# Nanobody variants against the quinol monooxygenase YgiN

The target is YgiN, a bacterial quinol monooxygenase. The site combines a helical surface, rich in leucine and lysine, with a neighboring strand.

Target sequence: MAQTSTAPVVRMAELEIDPAQLDAYTALLTEEIEASVRIEPGVLALNAVAVKGSPNQIRILEVYADQAAYEAHLKTPHFLKYKSGTAAMVRSLRLIETDPVMLCSKPGKGADACSPATR

Starting nanobody: QLQLVESGGGLVQPGGSLRLSCEASGSTMSRPMMAWYRQAPGKQRELVAWILSQGSTVYADSVKGRFTISRDNAKNTVYLQMNSLRPEDTAIYYCAAQVIRGGVTSNHWGKGTPVTVSS

This is the structural model for those sequences.
């Protein structure tokens, strides 16, 4: 399976979301990201942000352990719910393959690092 | 210019069969992921079937065992064989492709082909 011991899959997603459906989209996205990080050991990071001043412009840094982990992610029920439910909400998607230059973060709270927005 | 053209829709009685085709033209076909979605009147668009670049298939639970997605890479065409059709399968069926070009994957949609299942 993982014959390449140091070959993560790293992608940058650029999405434009229908502004009228942004709240519904964000709910599906946060549910999908939380489930992915909690359930799938091969999903190393899913970090989603909105561009300041343009909240329907979403950017997601996606890090998977390897190609097999990425392919398994695409078949999970939580990803398929997101993919199906958001299909008509996404005006455009660019999923950019990348080579990491440096991926670095402080040691976190493990699988529970995803936190819902608080006031 | 990638263009996706669906065909094969129409009116069919319950229990009948249809075969949808989606021909992709105007793009380099290095291993696109192709999918069928559908949208029934008054409902959200939903994923029906998805064929990944390496040939794996994914189906919505509501169509498993009745629908088969397949691909002919030489013709850049994806098919949806729909058997044992039910009135609940009535929808506009859309072809979608995720096409990789220069390390960037983008979404493309066809215009849709209507399918009506009724007596």

Residues are numbered sequentially along each chain, not by an antibody scheme. The nanobody's CDR2 loop and nearby framework meet the target's helical surface, around Y70 to A88, while its CDR3 loop follows the target strand from S92 to E97.

All structures and outcomes here are computed predictions, not laboratory measurements. Each variant is made from the incumbent, the best design so far, and compared with it. Every swap is in the binder.

1. Q: Binder S106, in CDR3, grazes target L93. Is S106T a gain, a loss or a wash? A: A predicted gain, and the variant becomes the incumbent. T106 brushes target L93 and R94. Such light contacts explain little, but threonine's branched side chain favors an extended backbone and may steady CDR3 alongside the target strand.

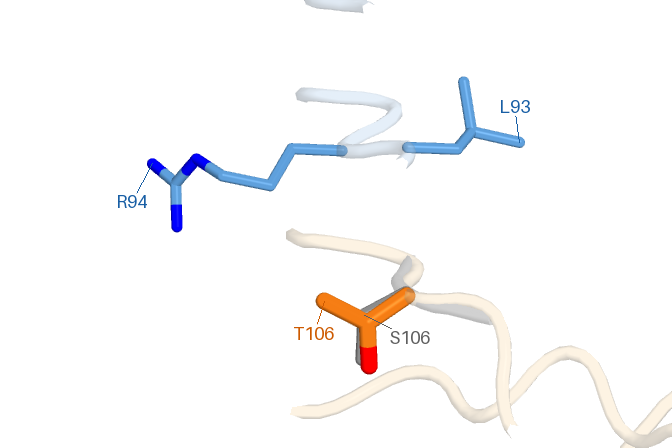
S106T beside target L93 and R94, with the old side chain gray, the new one orange and target residues blue. The close-ups each come from a single predicted structure, whose polar contacts are dashed; some don't hold up in repeat predictions, and the text doesn't count them.

2. Q: In the binder's CDR2, W50 rests against target L74, F79, L80 and K83, while Q54 just reaches target E71. Is W50D+Q54H a weaker or stronger partner? A: Far weaker, the prediction says. No reliable complex emerges, so the new contacts are unknown. Putting a charge against a largely hydrophobic patch is a likely cause, though the two swaps are not separated here.

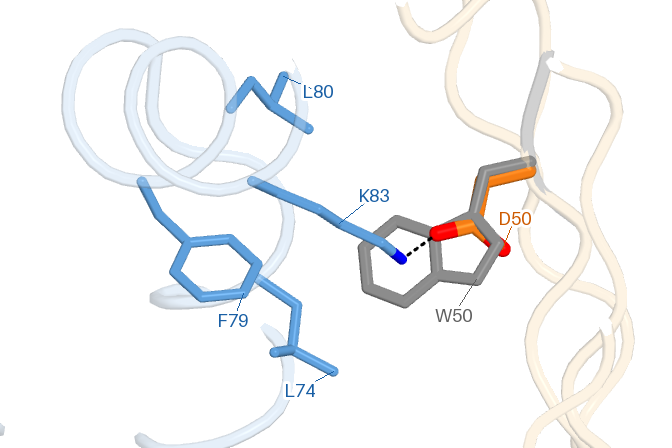
W50D with target L74, F79, L80 and K83.

3. Q: Binder V58, in CDR2, lies against target L80, and binder N107, in CDR3, against target L93. How does V58Y+N107H bind compared with the incumbent? A: It is predicted to bind much more weakly, and its placement is uncertain. Both swaps put rings where smaller side chains meet a leucine, so either could crowd the interface.

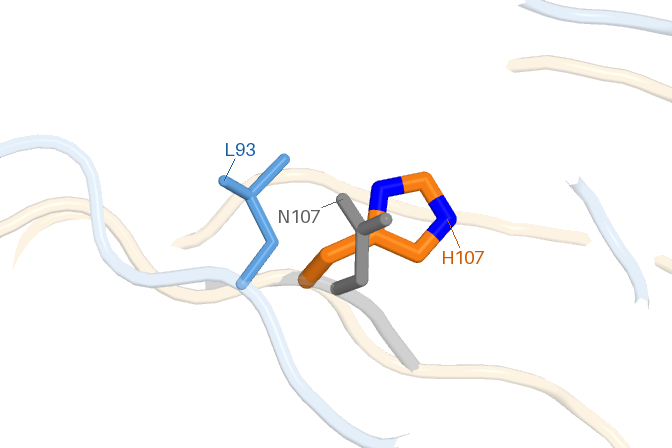
N107H with target L93.

4. Q: Binder Q98, in CDR3, lightly contacts target K83, L93 and L95. Which direction does binding move with Q98L? A: Sharply downward in the prediction, with no dependable arrangement to inspect. Two nearby leucines might seem to invite a third, but the position may need a polar tip next to the charged end of target K83.

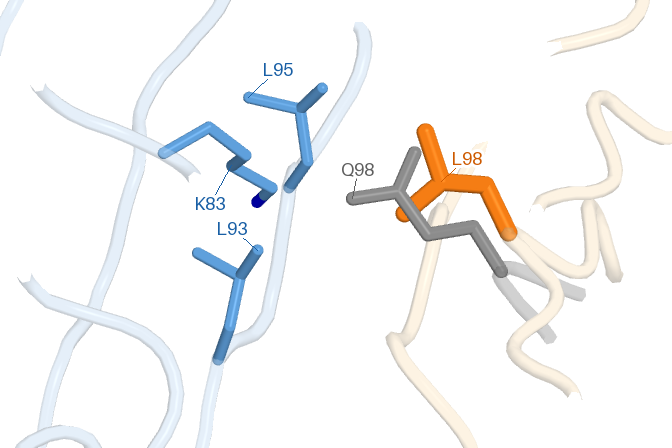
Q98L among target K83, L93 and L95.

5. Q: Binder V58 sits against target L80 on the helical surface. Is V58Y alone a gain, a loss or a wash? A: A large predicted loss, and the complex again cannot be modelled with confidence. Tyrosine is probably too bulky for the space valine fills. This swap suffices for a drop like that of variant 3, leaving the effect of N107H unknown.

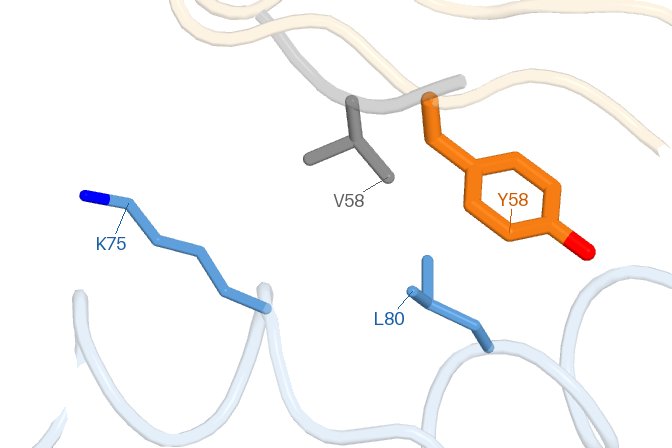
V58Y with target K75 and L80.

6. Q: Binder T106, carried over from variant 1, skims target L93 and R94. Does T106W make a weaker or stronger partner? A: A much weaker one, as computed, with no trustworthy placement. Since threonine outperforms both serine and tryptophan, the position seems to reward a compact, strand-favoring residue more than added bulk.

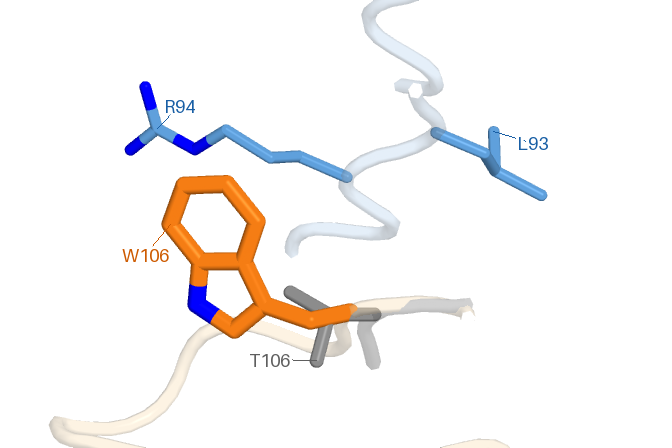
T106W beside target L93 and R94.

7. Q: Binder W50 covers target L74, F79, L80 and K83. How does W50Q bind relative to the incumbent? A: Predicted binding is far weaker, and the new contacts cannot be read reliably. Glutamine is neutral, so a loss here does not require an added charge. The broad aromatic surface of tryptophan is probably what the patch misses.

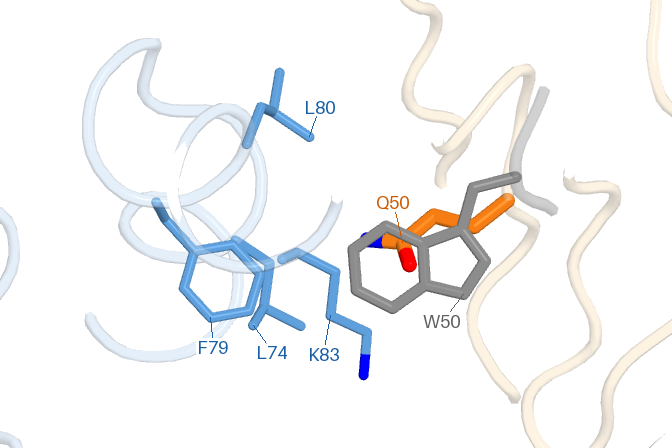
W50Q facing target L74, F79, L80 and K83.

8. Q: Binder Q54, in CDR2, makes glancing contact with target E71. Which way does binding move with Q54S? A: Upward, by prediction, so Q54S joins S106T in the incumbent. S54 also only grazes E71, and the contacts do not explain the gain. A small polar residue may simply suit this part of the loop.

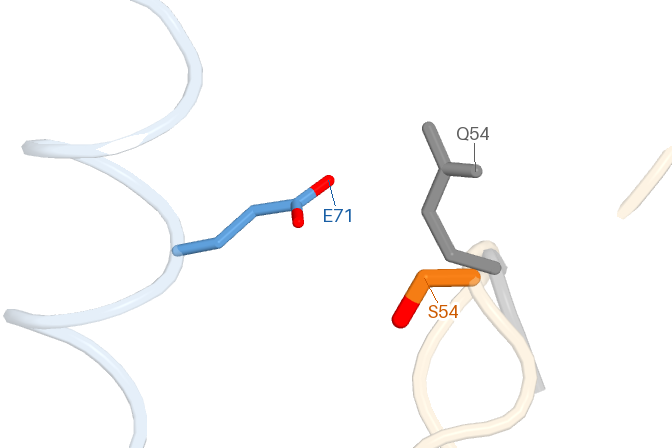
Q54S near target E71.

9. Q: Binder S56, in CDR2, hydrogen-bonds to target K75. Binder T105, in CDR3, nestles against target L95 and shares a backbone hydrogen bond with it. Is S56Q+T105F a gain, a loss or a wash? A: A heavy predicted loss, without a credible bound structure. The longer glutamine may misplace a hydrogen bond, or phenylalanine may pry the paired backbones apart. Neither swap can be singled out.

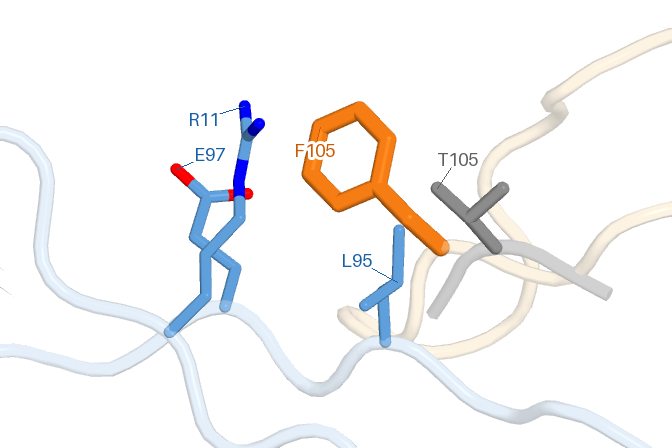
T105F with target R11, L95 and E97.

10. Q: Binder T105 meets target L95 through both packing and backbone pairing. Is T105D a weaker or stronger partner? A: Far weaker, it appears from the model. D105 loses both interactions and only brushes target S92, L93 and R94. Elsewhere, binder V58, Q98 and I100 gain interactions with target K75, K83 and E97, respectively, while binder Y37 and L47 lose theirs with K83, and binder L52 with K75. Aspartate, charged and poorly suited to strands, probably disrupts the pairing and shifts the binder.

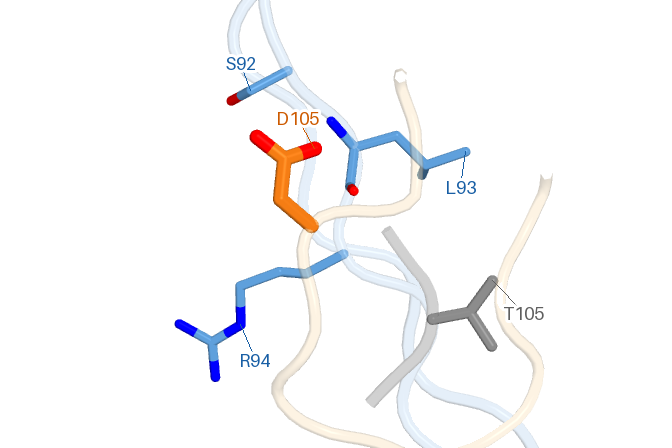
T105D with target S92, L93 and R94, the old binder laid onto the new pose.

11. Q: Binder G103, in CDR3, forms a backbone-to-backbone hydrogen bond with target E97. How does G103L bind compared with the incumbent? A: It is expected to bind much more weakly. L103 keeps the hydrogen bond, so the contacts leave the drop unexplained. Glycine can adopt backbone angles that strain other residues, and the loop may need that freedom.

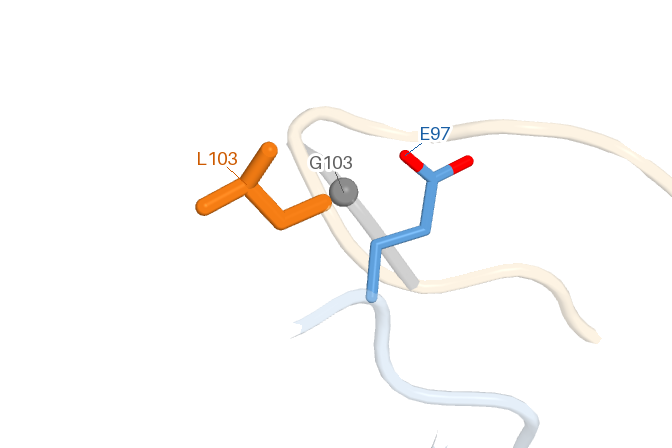
G103L beside target E97.

12. Q: Binder W50 lies on target L74, F79, L80 and K83, while binder T105 pairs with and leans on target L95. Which direction does binding move with W50E+T105Q? A: Steeply downward, as modelled. E50 forms a salt bridge with K83, and Q105 keeps the L95 interactions while adding a hydrogen bond to target R11. However, the tryptophan's packing is gone, as are the interactions of binder Y37 and L47 with K83. The new polar bonds apparently cannot make up the difference, though each swap's share is unknown.

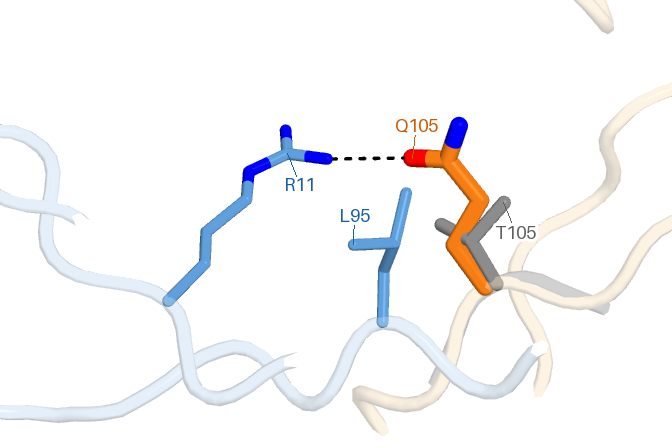
T105Q with target R11 and L95.

13. Q: Binder S54 just reaches target E71, and binder T105 has its packing and backbone bond with target L95. Is S54D+T105N a gain, a loss or a wash? A: A large computed loss. D54 makes a salt bridge with target K75 but also presses against the like-charged E71. N105 retains both L95 interactions. Charge repulsion, the loss of threonine's strand-favoring branch, or both could be responsible.

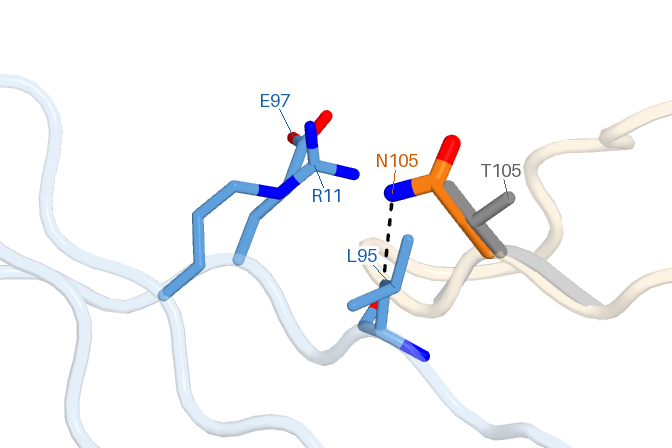
T105N with target R11, L95 and E97.

14. Q: Binder W50 spans target L74, F79, L80 and K83, and binder N107 rests on target L93. Is W50V+N107Y a weaker or stronger partner? A: Far weaker, by prediction, and its position on the target is unresolved. Valine is hydrophobic but may be too small to cover the patch, while tyrosine may crowd the strand. This pair cannot distinguish those explanations.

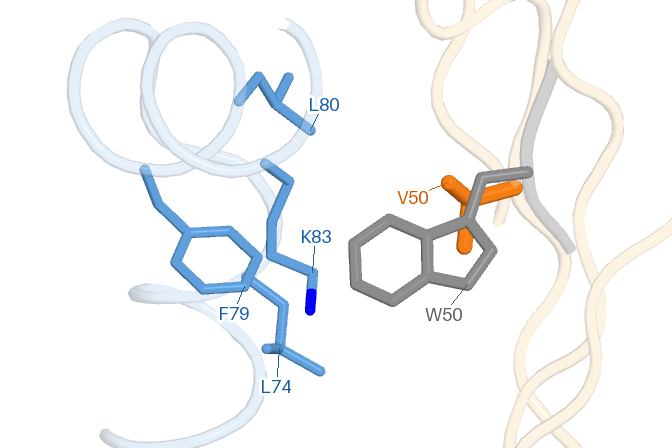
W50V facing target L74, F79, L80 and K83.

15. Q: Binder S56 makes a hydrogen bond with target K75. How does S56W bind relative to the incumbent? A: Much more weakly, according to the model. W56 lies against K75, but the hydrogen bond disappears. A small polar partner seems to suit this lysine better than a large ring does.

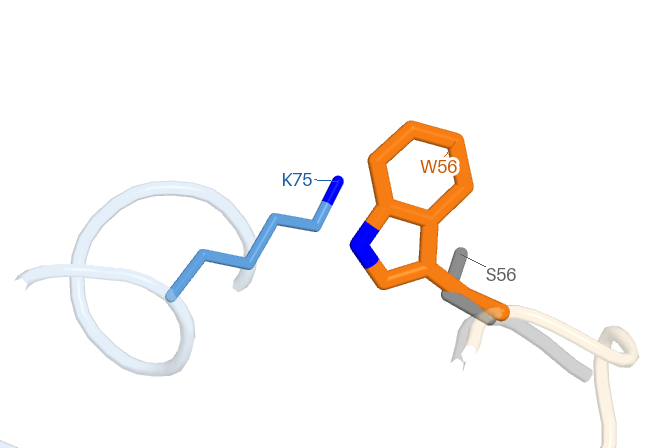
S56W beside target K75.

16. Q: In the binder's CDR3, Q98 sits at the fringe of target K83, L93 and L95, and I100 grazes target E97. Which way does binding move with Q98E+I100E? A: Upward in the prediction, and both swaps enter the incumbent. E98 forms a salt bridge with K83, while E100 sits near the like-charged E97. Binder N107 gains a hydrogen bond to the backbone of L93, while K83 loses its hydrogen bond with binder Y37 and its packing with binder L47. The salt bridge plausibly outweighs the costs, which would fit the poor showing of Q98L, but neither swap is tested alone.

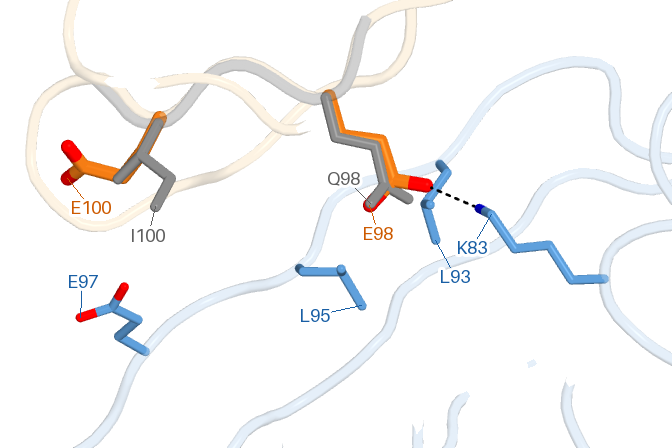
Q98E+I100E with target K83, L93, L95 and E97.

17. Q: In the updated incumbent, binder W50 still covers target L74, F79, L80 and K83. Is W50D alone a gain, a loss or a wash? A: A predicted loss, so the incumbent stands. D50 finds no lasting contact with the target, although binder V58 now leans on target K75. As with the other replacements at this position, lost aromatic coverage is the likely cause.

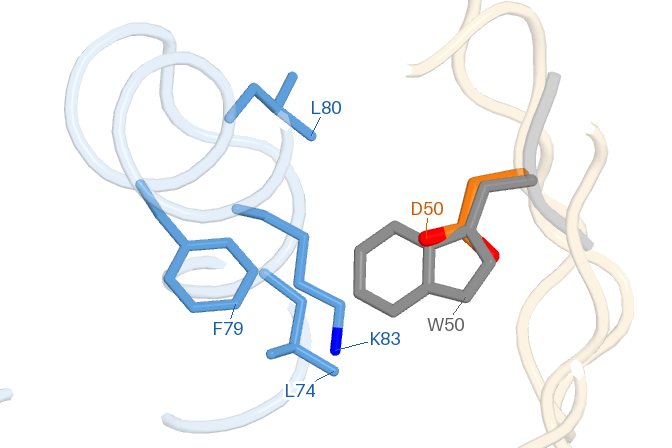
W50D as a single swap, with target L74, F79, L80 and K83.

The best design overall is variant 16, which carries Q54S+Q98E+I100E+S106T. It is predicted to bind far better than the start, and its interface is modelled with confidence.

Final nanobody: QLQLVESGGGLVQPGGSLRLSCEASGSTMSRPMMAWYRQAPGKQRELVAWILSSGSTVYADSVKGRFTISRDNAKNTVYLQMNSLRPEDTAIYYCAAEVERGGVTTNHWGKGTPVTVSS

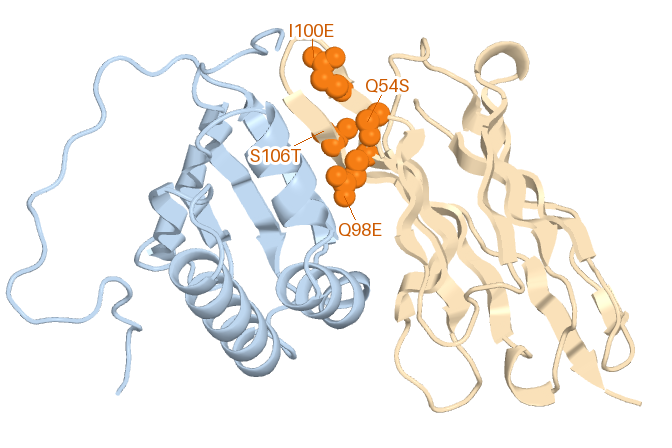
The whole final complex, with the target pale blue, the binder pale orange and side chains that differ from the start as orange spheres.

What does YgiN want from a binder? On the helical surface, the predictions favor a broad aromatic side chain, tryptophan, at binder position 50 to cover target L74, F79, L80 and K83. Around it they favor compact binder residues: valine at 58 against target L80, serine at 56 bonding to target K75, and serine at 54 near target E71. Binder Y37, L47, L52 and W109 also contact this surface, but no variant tests them.

Along the target strand, the predictions favor backbone pairing, with binder G103 opposite target E97 and binder T105 opposite target L95, supported by threonine at binder position 106. Binder V104 and N107 add packing on either side. Glutamates at binder positions 98 and 100 are favored as a pair, with E98 supplying a salt bridge to target K83.

In the binder, the predictions argue against smaller or polar replacements for W50, bulky rings at 56, 58 or 106, leucine at 98 or 103, and aspartate at 105. They favor adding polar contacts where the aromatic packing and the shape of the paired strand can be preserved.